A nanobody against a cyanobacterial transcriptional regulator

The surface in front of us is mostly helical, a stretch of a cyanobacterial transcriptional regulator where aromatic and aliphatic side chains sit beside serines and glutamates. Covering it is our binder, a nanobody of 112 residues.

Here is the target: MKEMKMPTSDSYRESLIESLKDAEHAGGFIGAILEEKDPEPALLRNAIRKVIEARIRMNALSESAKEHHEKLDKMLTESGGSEIYCLVELLEALGFKLEITVADPEWSADSESTDFGESELSPEPANL

And here is the starting binder: EVQLVESGGGLVQAGGSLRLSCVASGISELSFAVAWYRQPPGNERDWVATIIRDKTYYADSVKGRFTVSRDNAKNTLYLQMNSLEPEDTATYYCWDYKNDIWGQGTLVTVSS

Here is the predicted structure of the unmutated complex.
Amino acid sequence: MKEMKMPTSDSYRESLIESLKDAEHAGGFIGAILEEKDPEPALLRNAIRKVIEARIRMNALSESAKEHHEKLDKMLTESGGSEIYCLVELLEALGFKLEITVADPEWSADSESTDFGESELSPEPANL
Amino acid sequence: EVQLVESGGGLVQAGGSLRLSCVASGISELSFAVAWYRQPPGNERDWVATIIRDKTYYADSVKGRFTVSRDNAKNTLYLQMNSLEPEDTATYYCWDYKNDIWGQGTLVTVSS
Repeated sequence: MKEMKMPTSDSYRESLIESLKDAEHAGGFIGAILEEKDPEPALLRNAIRKVIEARIRMNALSESAKEHHEKLDKMLTESGGSEIYCLVELLEALGFKLEITVADPEWSADSESTDFGESELSPEPANL
Repeated sequence: EVQLVESGGGLVQAGGSLRLSCVASGISELSFAVAWYRQPPGNERDWVATIIRDKTYYADSVKGRFTVSRDNAKNTLYLQMNSLEPEDTATYYCWDYKNDIWGQGTLVTVSS
């Protein structure tokens, strides 16, 4: 008797995208993809698309990020990011490790305060 | 042939603990990203936890109670489940990102 259907690649993709709403997880995911030694041609492109989808679901994708993603996605579709992987390999051979970390919690829109006066240099969020 | 085999499931009372194992065969090592998912009876699958190399990530419903870990020498992924609740009843599956394969699952039943 079939208790339940086997999970499919589509079902794990949805769960993965939801988990990538966590910014540290998203950065770690991309970083791990860049450390892959024999990447399939579409690996980096597909990983980036999942992170972008997570940001879209959060209503947190800026116009600038959208434009950069469109350009990069075309390049990755053509090349798979071979130059990026070569850079990562060179950095490792030189004794460095590339890490992707969260730069600024300002990208989190859930608890953002727009009242100013508490921080002299708090940048105003761009309206998207 | 690449296979994932989950084990360690069973019947446990609420508040108890279980440790699940997932052993990979047919490959020399698990991929850089491996995860646990679960499917409660009659419900959709839920993400539980992911380990990416040496970093771990958890669904909110299990944070503080479950711990994912891996032993590369044994090619094994673990899930330590503490403070189990009846809502944790599900079939637990491991998943390997690079090979895109799932195990057969191991059933965990938490009785009140």

We number straight along each chain, with no antibody scheme. All the structures are models, so every effect on binding is a prediction, not a measurement.

At the outset, the binder's three loops, CDR1 to CDR3, meet the target's Tyr12, His25, Phe29 and Ala32 through Glu36, while its framework reaches from Met6 to Ser19. Each variant is built on the best design so far, which we call the parent sequence, and compared with it.

1. When introduced into this binder, Y57G is predicted to impair binding. Tyr57, in CDR2, rests against the target's His25; with glycine there, the binder cannot be placed reliably. Glycine removes the ring and loosens the backbone, and either could be responsible. We keep the parent sequence.

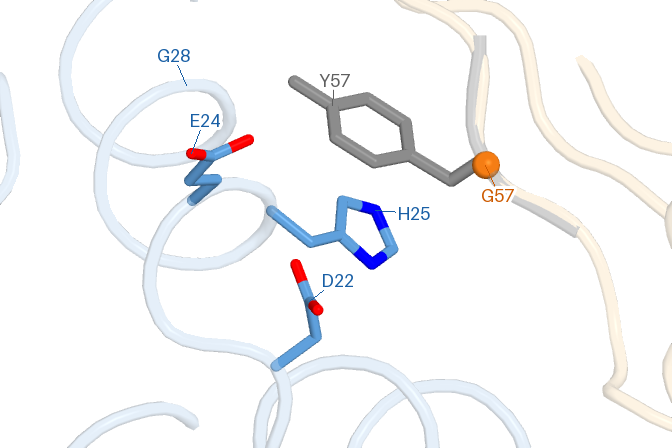
Y57G, laid onto the earlier pose near target Asp22, Glu24, His25 and Gly28, with the old side chain gray, the new one orange and target residues blue. Only one of the repeated predictions is pictured each time, with dashes for its possible hydrogen bonds; only those that persist from model to model count as bonds in the text.

2. The R53P variant is, by prediction, no gain and no loss. Arg53, in CDR2, forms a salt bridge with the target's Glu35 and a hydrogen bond to the backbone of its Ala32. Proline makes no lasting contact, and binder Ile52 leaves target Phe29. Those attractive polar bonds seem to be worth little, perhaps because water competes for them. The parent sequence stands.

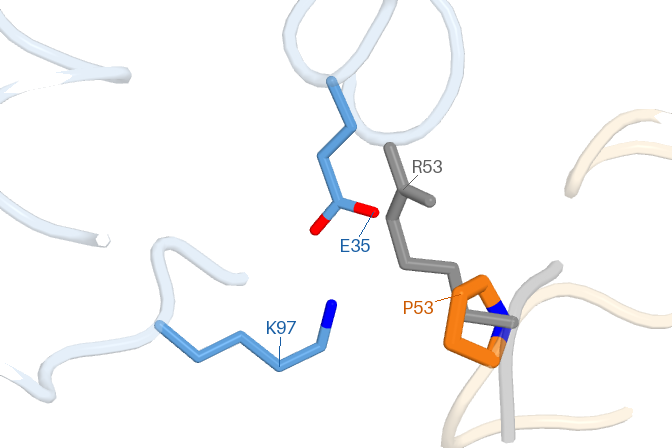
R53P near target Glu35 and Lys97, with the old binder laid onto the new pose.

3. Introduced together, F32I and I52V produce no net change in predicted binding. In CDR1, position 32 trades the target's Ile33 and Glu36 for its Ala32 and Glu35. In CDR2, position 52 trades Phe29 for Gly28 and Ala32. The binder shifts, and the smaller side chains appear simply to find other partners. Neither is carried forward.

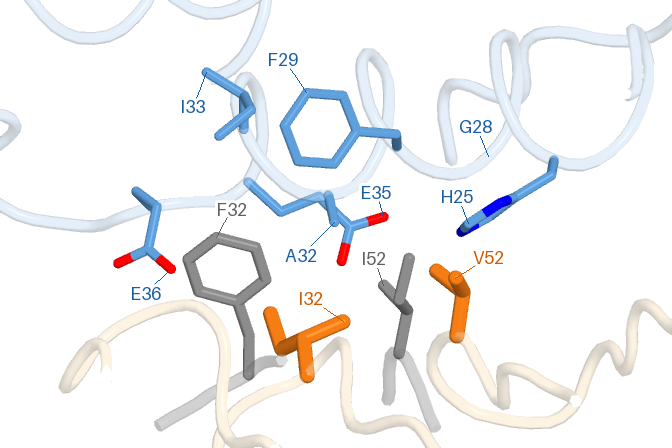
F32I and I52V beside target His25, Gly28, Phe29, Ala32, Ile33, Glu35 and Glu36.

4. The form carrying Y57T and W95F is expected to grip the target less tightly. Threonine takes away the ring beside the target's His25, and phenylalanine shrinks the CDR3 ring that meets its Tyr12. No dependable pose emerges, and we cannot divide the blame between them. Both are dropped.

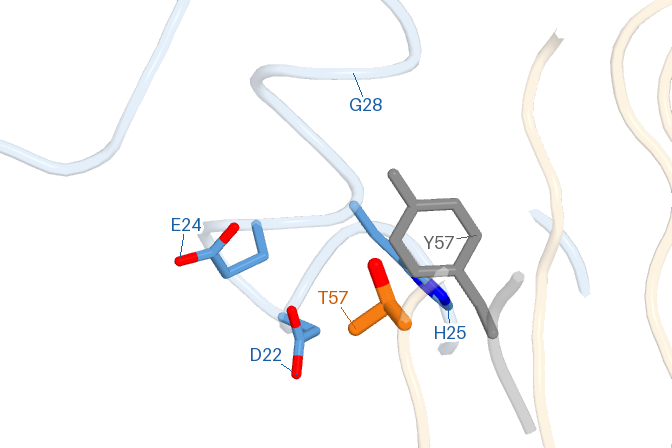
Y57T near target Asp22, Glu24, His25 and Gly28.

5. With D100N, the modelled binder holds the target about as firmly. Asp100, in CDR3, only grazes the target's Ser9 and Tyr12, and asparagine finds no consistent partner. Binder Ile52 picks up target Gly28. The charge at position 100 looks unimportant, and we stay with the parent sequence.

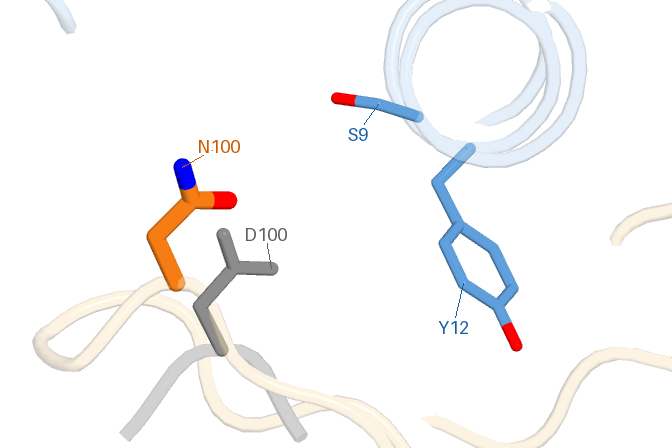
D100N near target Ser9 and Tyr12.

6. When we introduce T50V, predicted binding is impaired. Thr50, in CDR2, just brushes the target's His25, yet swapping its hydroxyl for a methyl leaves the pose uncertain. So faint a contact does not explain this; the hydroxyl may serve the binder's own structure. Threonine stays.

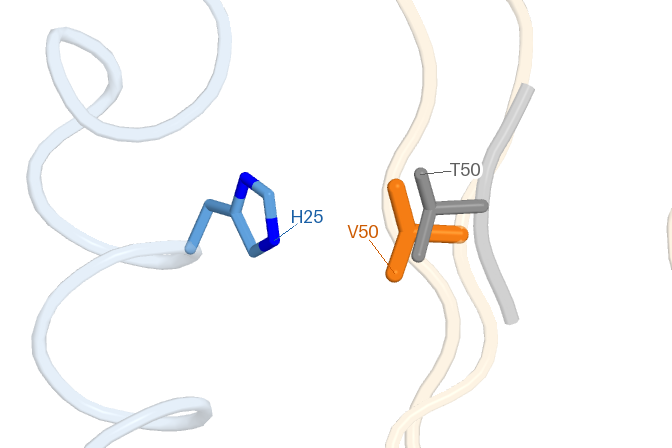
T50V beside target His25.

7. The Y57W variant comes out level in predicted binding. Tryptophan keeps the tyrosine's contact with the target's His25 and extends to its Gly28. Set this beside the glycine result, and we can infer that a ring is useful here, while a bigger one adds little. The parent sequence is unchanged.

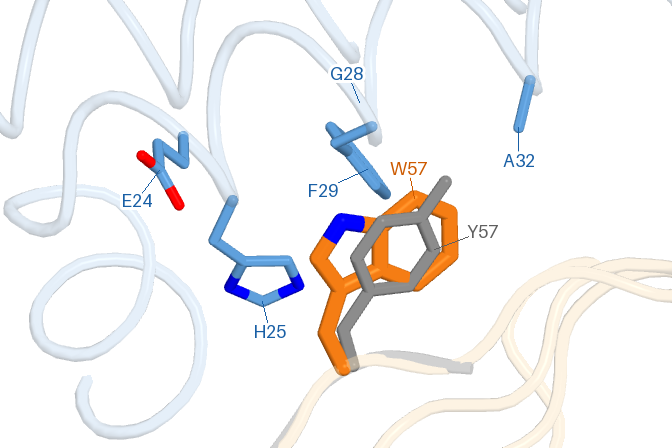
Y57W near target Glu24, His25, Gly28, Phe29 and Ala32, with the old binder laid onto the new pose.

8. Introduced into the parent sequence, T50K and W95Y produce a loss in predicted binding. A long, charged lysine replaces the small threonine near the target's His25, and a smaller, more polar ring replaces the tryptophan at its Tyr12. The model offers no trustworthy placement. Either substitution could be the cause, and we keep neither.

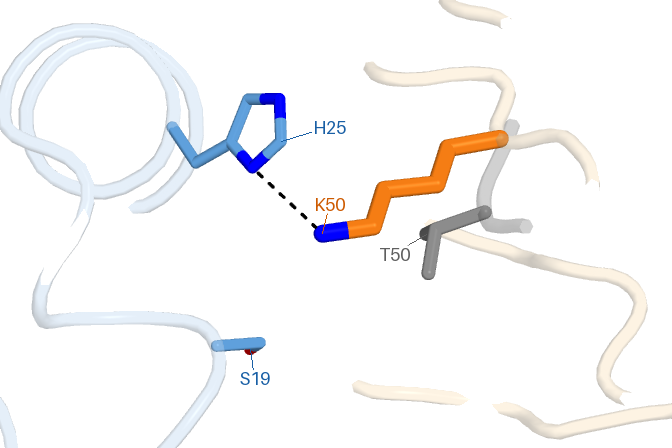
T50K near target Ser19 and His25.

9. The F32Q form is predicted to grip about as tightly. Phe32 lies against the target's Ile33 and Glu36, whereas glutamine merely skims its Glu35, and the pose moves. Since we can lose the ring at no clear cost, it is probably not an anchor in this design. We move on without the substitution.

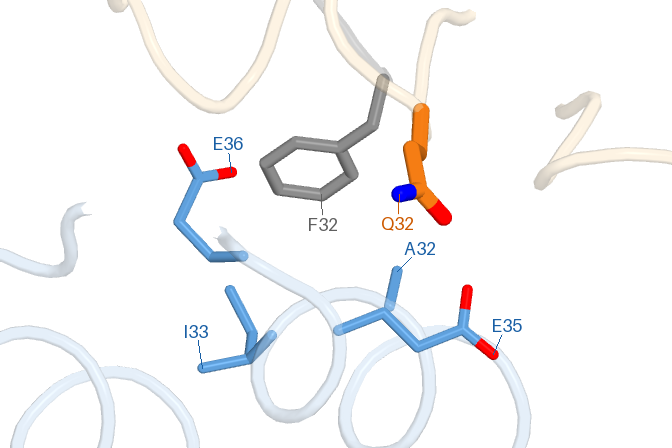
F32Q near target Ala32, Ile33, Glu35 and Glu36.

10. With I52N and D100W, the binder is expected to hold less firmly. Asparagine puts a polar amide where isoleucine meets the target's Phe29, and tryptophan adds bulk near its Ser9 and Tyr12. No convincing pose results. Lost hydrophobic contact and crowding are both plausible reasons, and both substitutions are discarded.

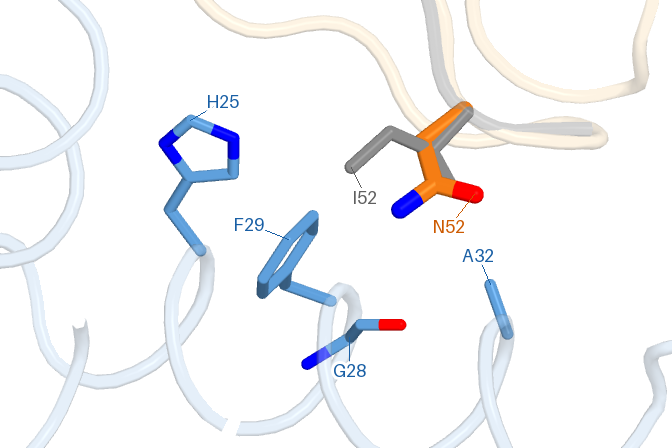
I52N, laid onto the earlier pose, near target His25, Gly28, Phe29 and Ala32.

11. When introduced into this binder, R53A has no clear effect on predicted binding. Alanine gives up the arginine's bonds to the target's Glu35 and Ala32, with nothing stable in their place. That agrees with the proline result: in the starting design, the salt bridge appears dispensable. The parent sequence remains.

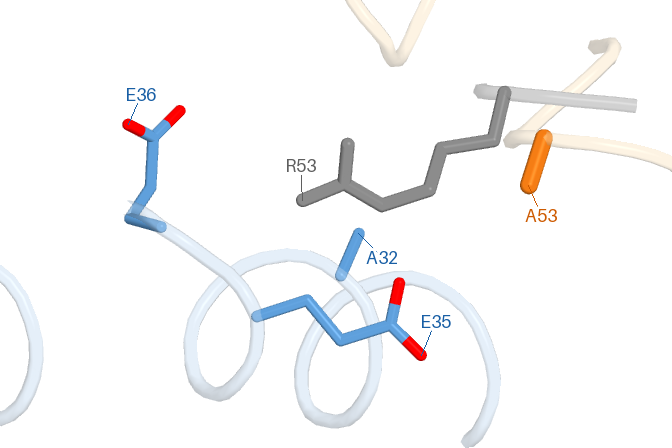
R53A near target Ala32, Glu35 and Glu36.

12. The variant with F32Y and Y57F is a keeper, predicted to bind far better. One ring gains a hydroxyl, the other loses one, and the binder repositions. Tyr32 leaves the target's Ile33 for its Ala32 and Glu35, and hydrogen-bonds to its Glu36 through the binder's backbone. Phe57 retains target His25 and adds Glu24.

Elsewhere, the backbone of binder Trp47 bonds to target Ser15, and binder Arg53 approaches the similarly charged target Lys97. Better overall seating may explain the gain, but neither substitution is tested alone, so neither gets the credit. This is our new parent sequence.

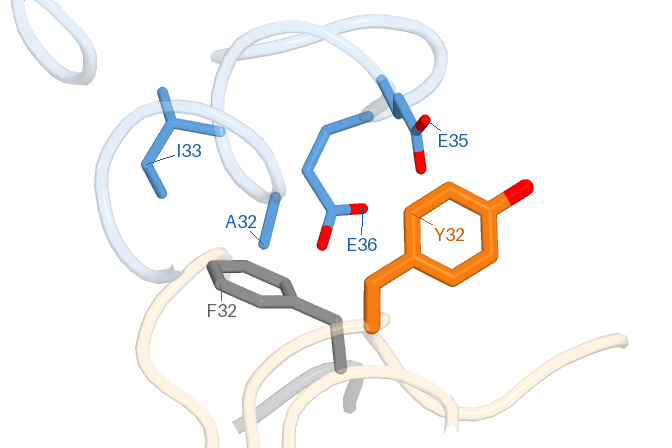
F32Y beside target Ala32, Ile33, Glu35 and Glu36.

13. Introduced into that parent sequence, W95L produces a loss in predicted binding. Trp95 now spans the target's Tyr12 and Leu16, and leucine holds on to neither. The pose slips, breaking the backbone hydrogen bonds from binder Tyr32 and Trp47; a new salt bridge from binder Lys55 to target Glu99 does not compensate. The broad tryptophan ring probably steadies the whole interface, which would fit both earlier variants that replace it. We retain it.

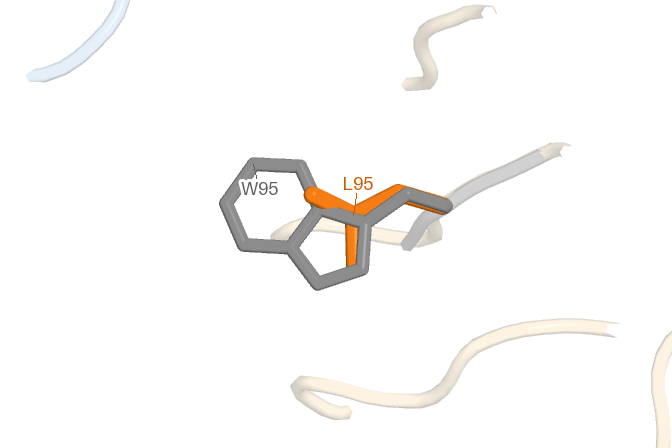
W95L, with the old binder laid onto the new pose and no target residue close enough to draw.

14. The A33L form is predicted to grip more tightly. Ala33, in CDR1, hardly reaches the target's Ala32 and Glu36. Leucine settles against its Phe29 and Ala32, presumably filling space that a methyl leaves empty. Meanwhile binder Ile52 lets go of that same Phe29. Leu33 joins the parent sequence.

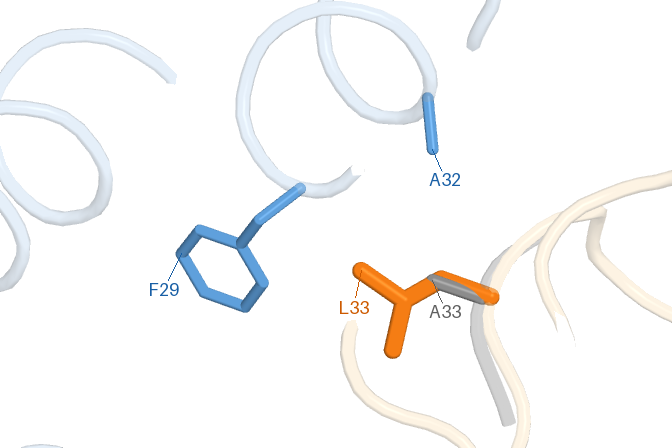
A33L beside target Phe29 and Ala32.

15. With I52L, the modelled hold is about as firm. Both isomers lie against the target's Gly28, so the position of the branch seems to matter little. Binder Asp54 gains a salt bridge to target Lys97, while binder Arg45 loses contact with target Tyr12. We keep isoleucine.

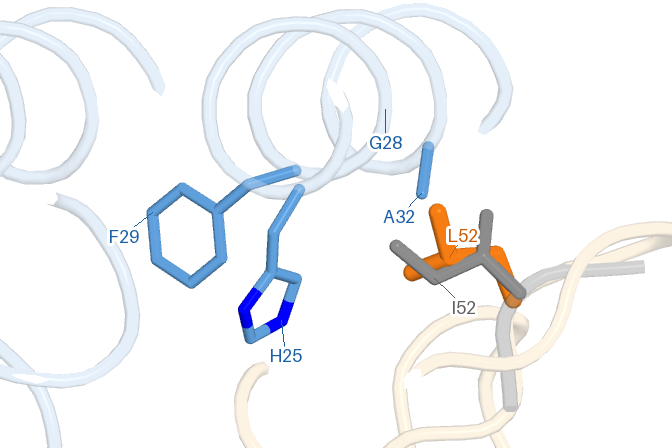
I52L near target His25, Gly28, Phe29 and Ala32.

16. When introduced into this binder, K98S improves predicted binding. Lys98, in CDR3, lies along the target's Glu36 and hydrogen-bonds to the backbone of its Lys37. Serine bonds directly to Glu36 and also touches target Leu43. Binder Ser31 now bonds to Glu36 too, and binder Leu33 spreads onto target Ile33 and Glu36, though Tyr32 and Arg45 of the binder lose contacts.

You might expect lysine to be the natural partner for a glutamate, but the short hydroxyl side chain seems to allow a closer fit. We carry Ser98 forward.

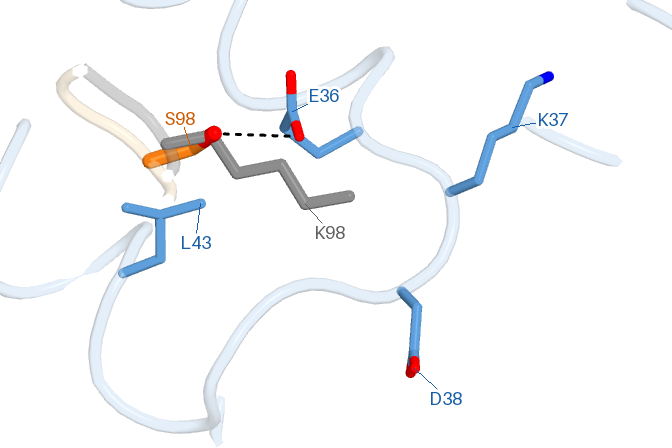
K98S near target Glu36, Lys37, Asp38 and Leu43.

17. The L33M variant is one to drop, predicted to bind far worse. Leucine covers the target's Phe29, Ala32, Ile33 and Glu36; methionine keeps only Phe29. The pose changes, parting binder Ser31 from target Glu36 and binder Tyr97 from target Leu16. Both side chains are hydrophobic, so the likely difference is shape: branched leucine fills this spot as slender, flexible methionine does not.

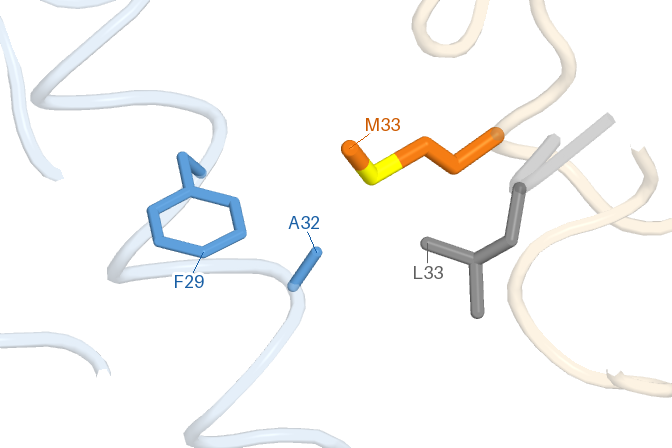
L33M beside target Phe29 and Ala32, with the old binder laid onto the new pose.

18. Introduced together, T50V and R53P produce a large loss in predicted binding. Valine replaces the threonine at the fringe of the target's His25, proline removes the arginine beside its Glu35 and Lys97, and no credible pose survives. The earlier single substitutions make valine the likelier culprit, but they were made in the starting design, and proline may cost more here. Neither is kept.

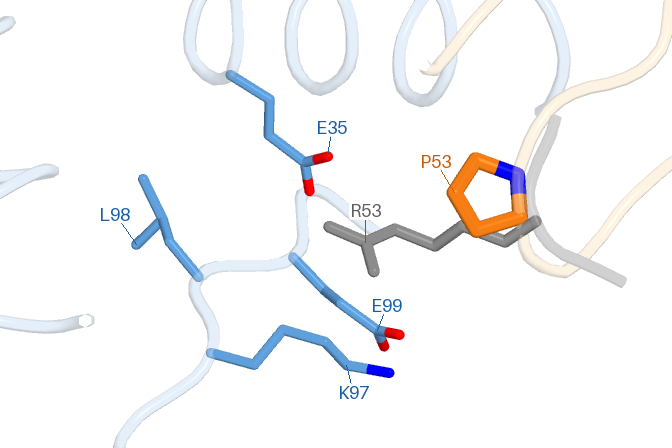
R53P, laid onto the earlier pose, near target Glu35, Lys97, Leu98 and Glu99.

Our best design, then, is variant 16, carrying F32Y, A33L, Y57F and K98S. Its interface is modelled with confidence, and it is predicted to bind far better than the starting binder.

Here is its sequence: EVQLVESGGGLVQAGGSLRLSCVASGISELSYLVAWYRQPPGNERDWVATIIRDKTFYADSVKGRFTVSRDNAKNTLYLQMNSLEPEDTATYYCWDYSNDIWGQGTLVTVSS

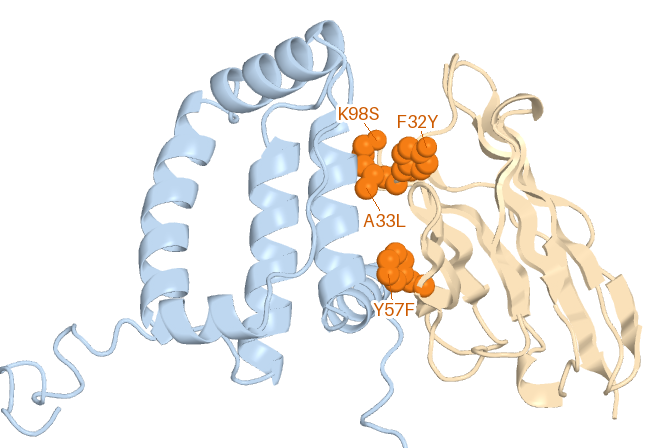
The final complex, with the target pale blue, the binder pale orange and the side chains that differ from the start as orange spheres.

So what does this target want? The predictions favor a well-fitted hydrophobic core: binder Trp95 against target Tyr12 and Leu16, and a branched leucine at binder position 33 over target Phe29, Ala32 and Ile33. Binder Tyr97 and Trp47, never varied, extend the interface toward target Leu43 and Ser15, respectively.

Around that core, the models favor an aromatic ring at binder position 57 beside target His25, and small hydroxyl side chains, binder Ser31 and Ser98, bonding to target Glu36. Phe57 is supported only in combination with Tyr32, which itself has no firm target contact in the final model. Binder position 52 accepts isoleucine or leucine, and the charges at 53 and 100 look optional, at least in the starting design.

The predictions argue against shrinking the binder's Trp95, stripping the ring from 57, putting methionine at 33 or replacing Thr50, however little it seems to touch. Across these variants, they reward a close fit more than they reward a salt bridge.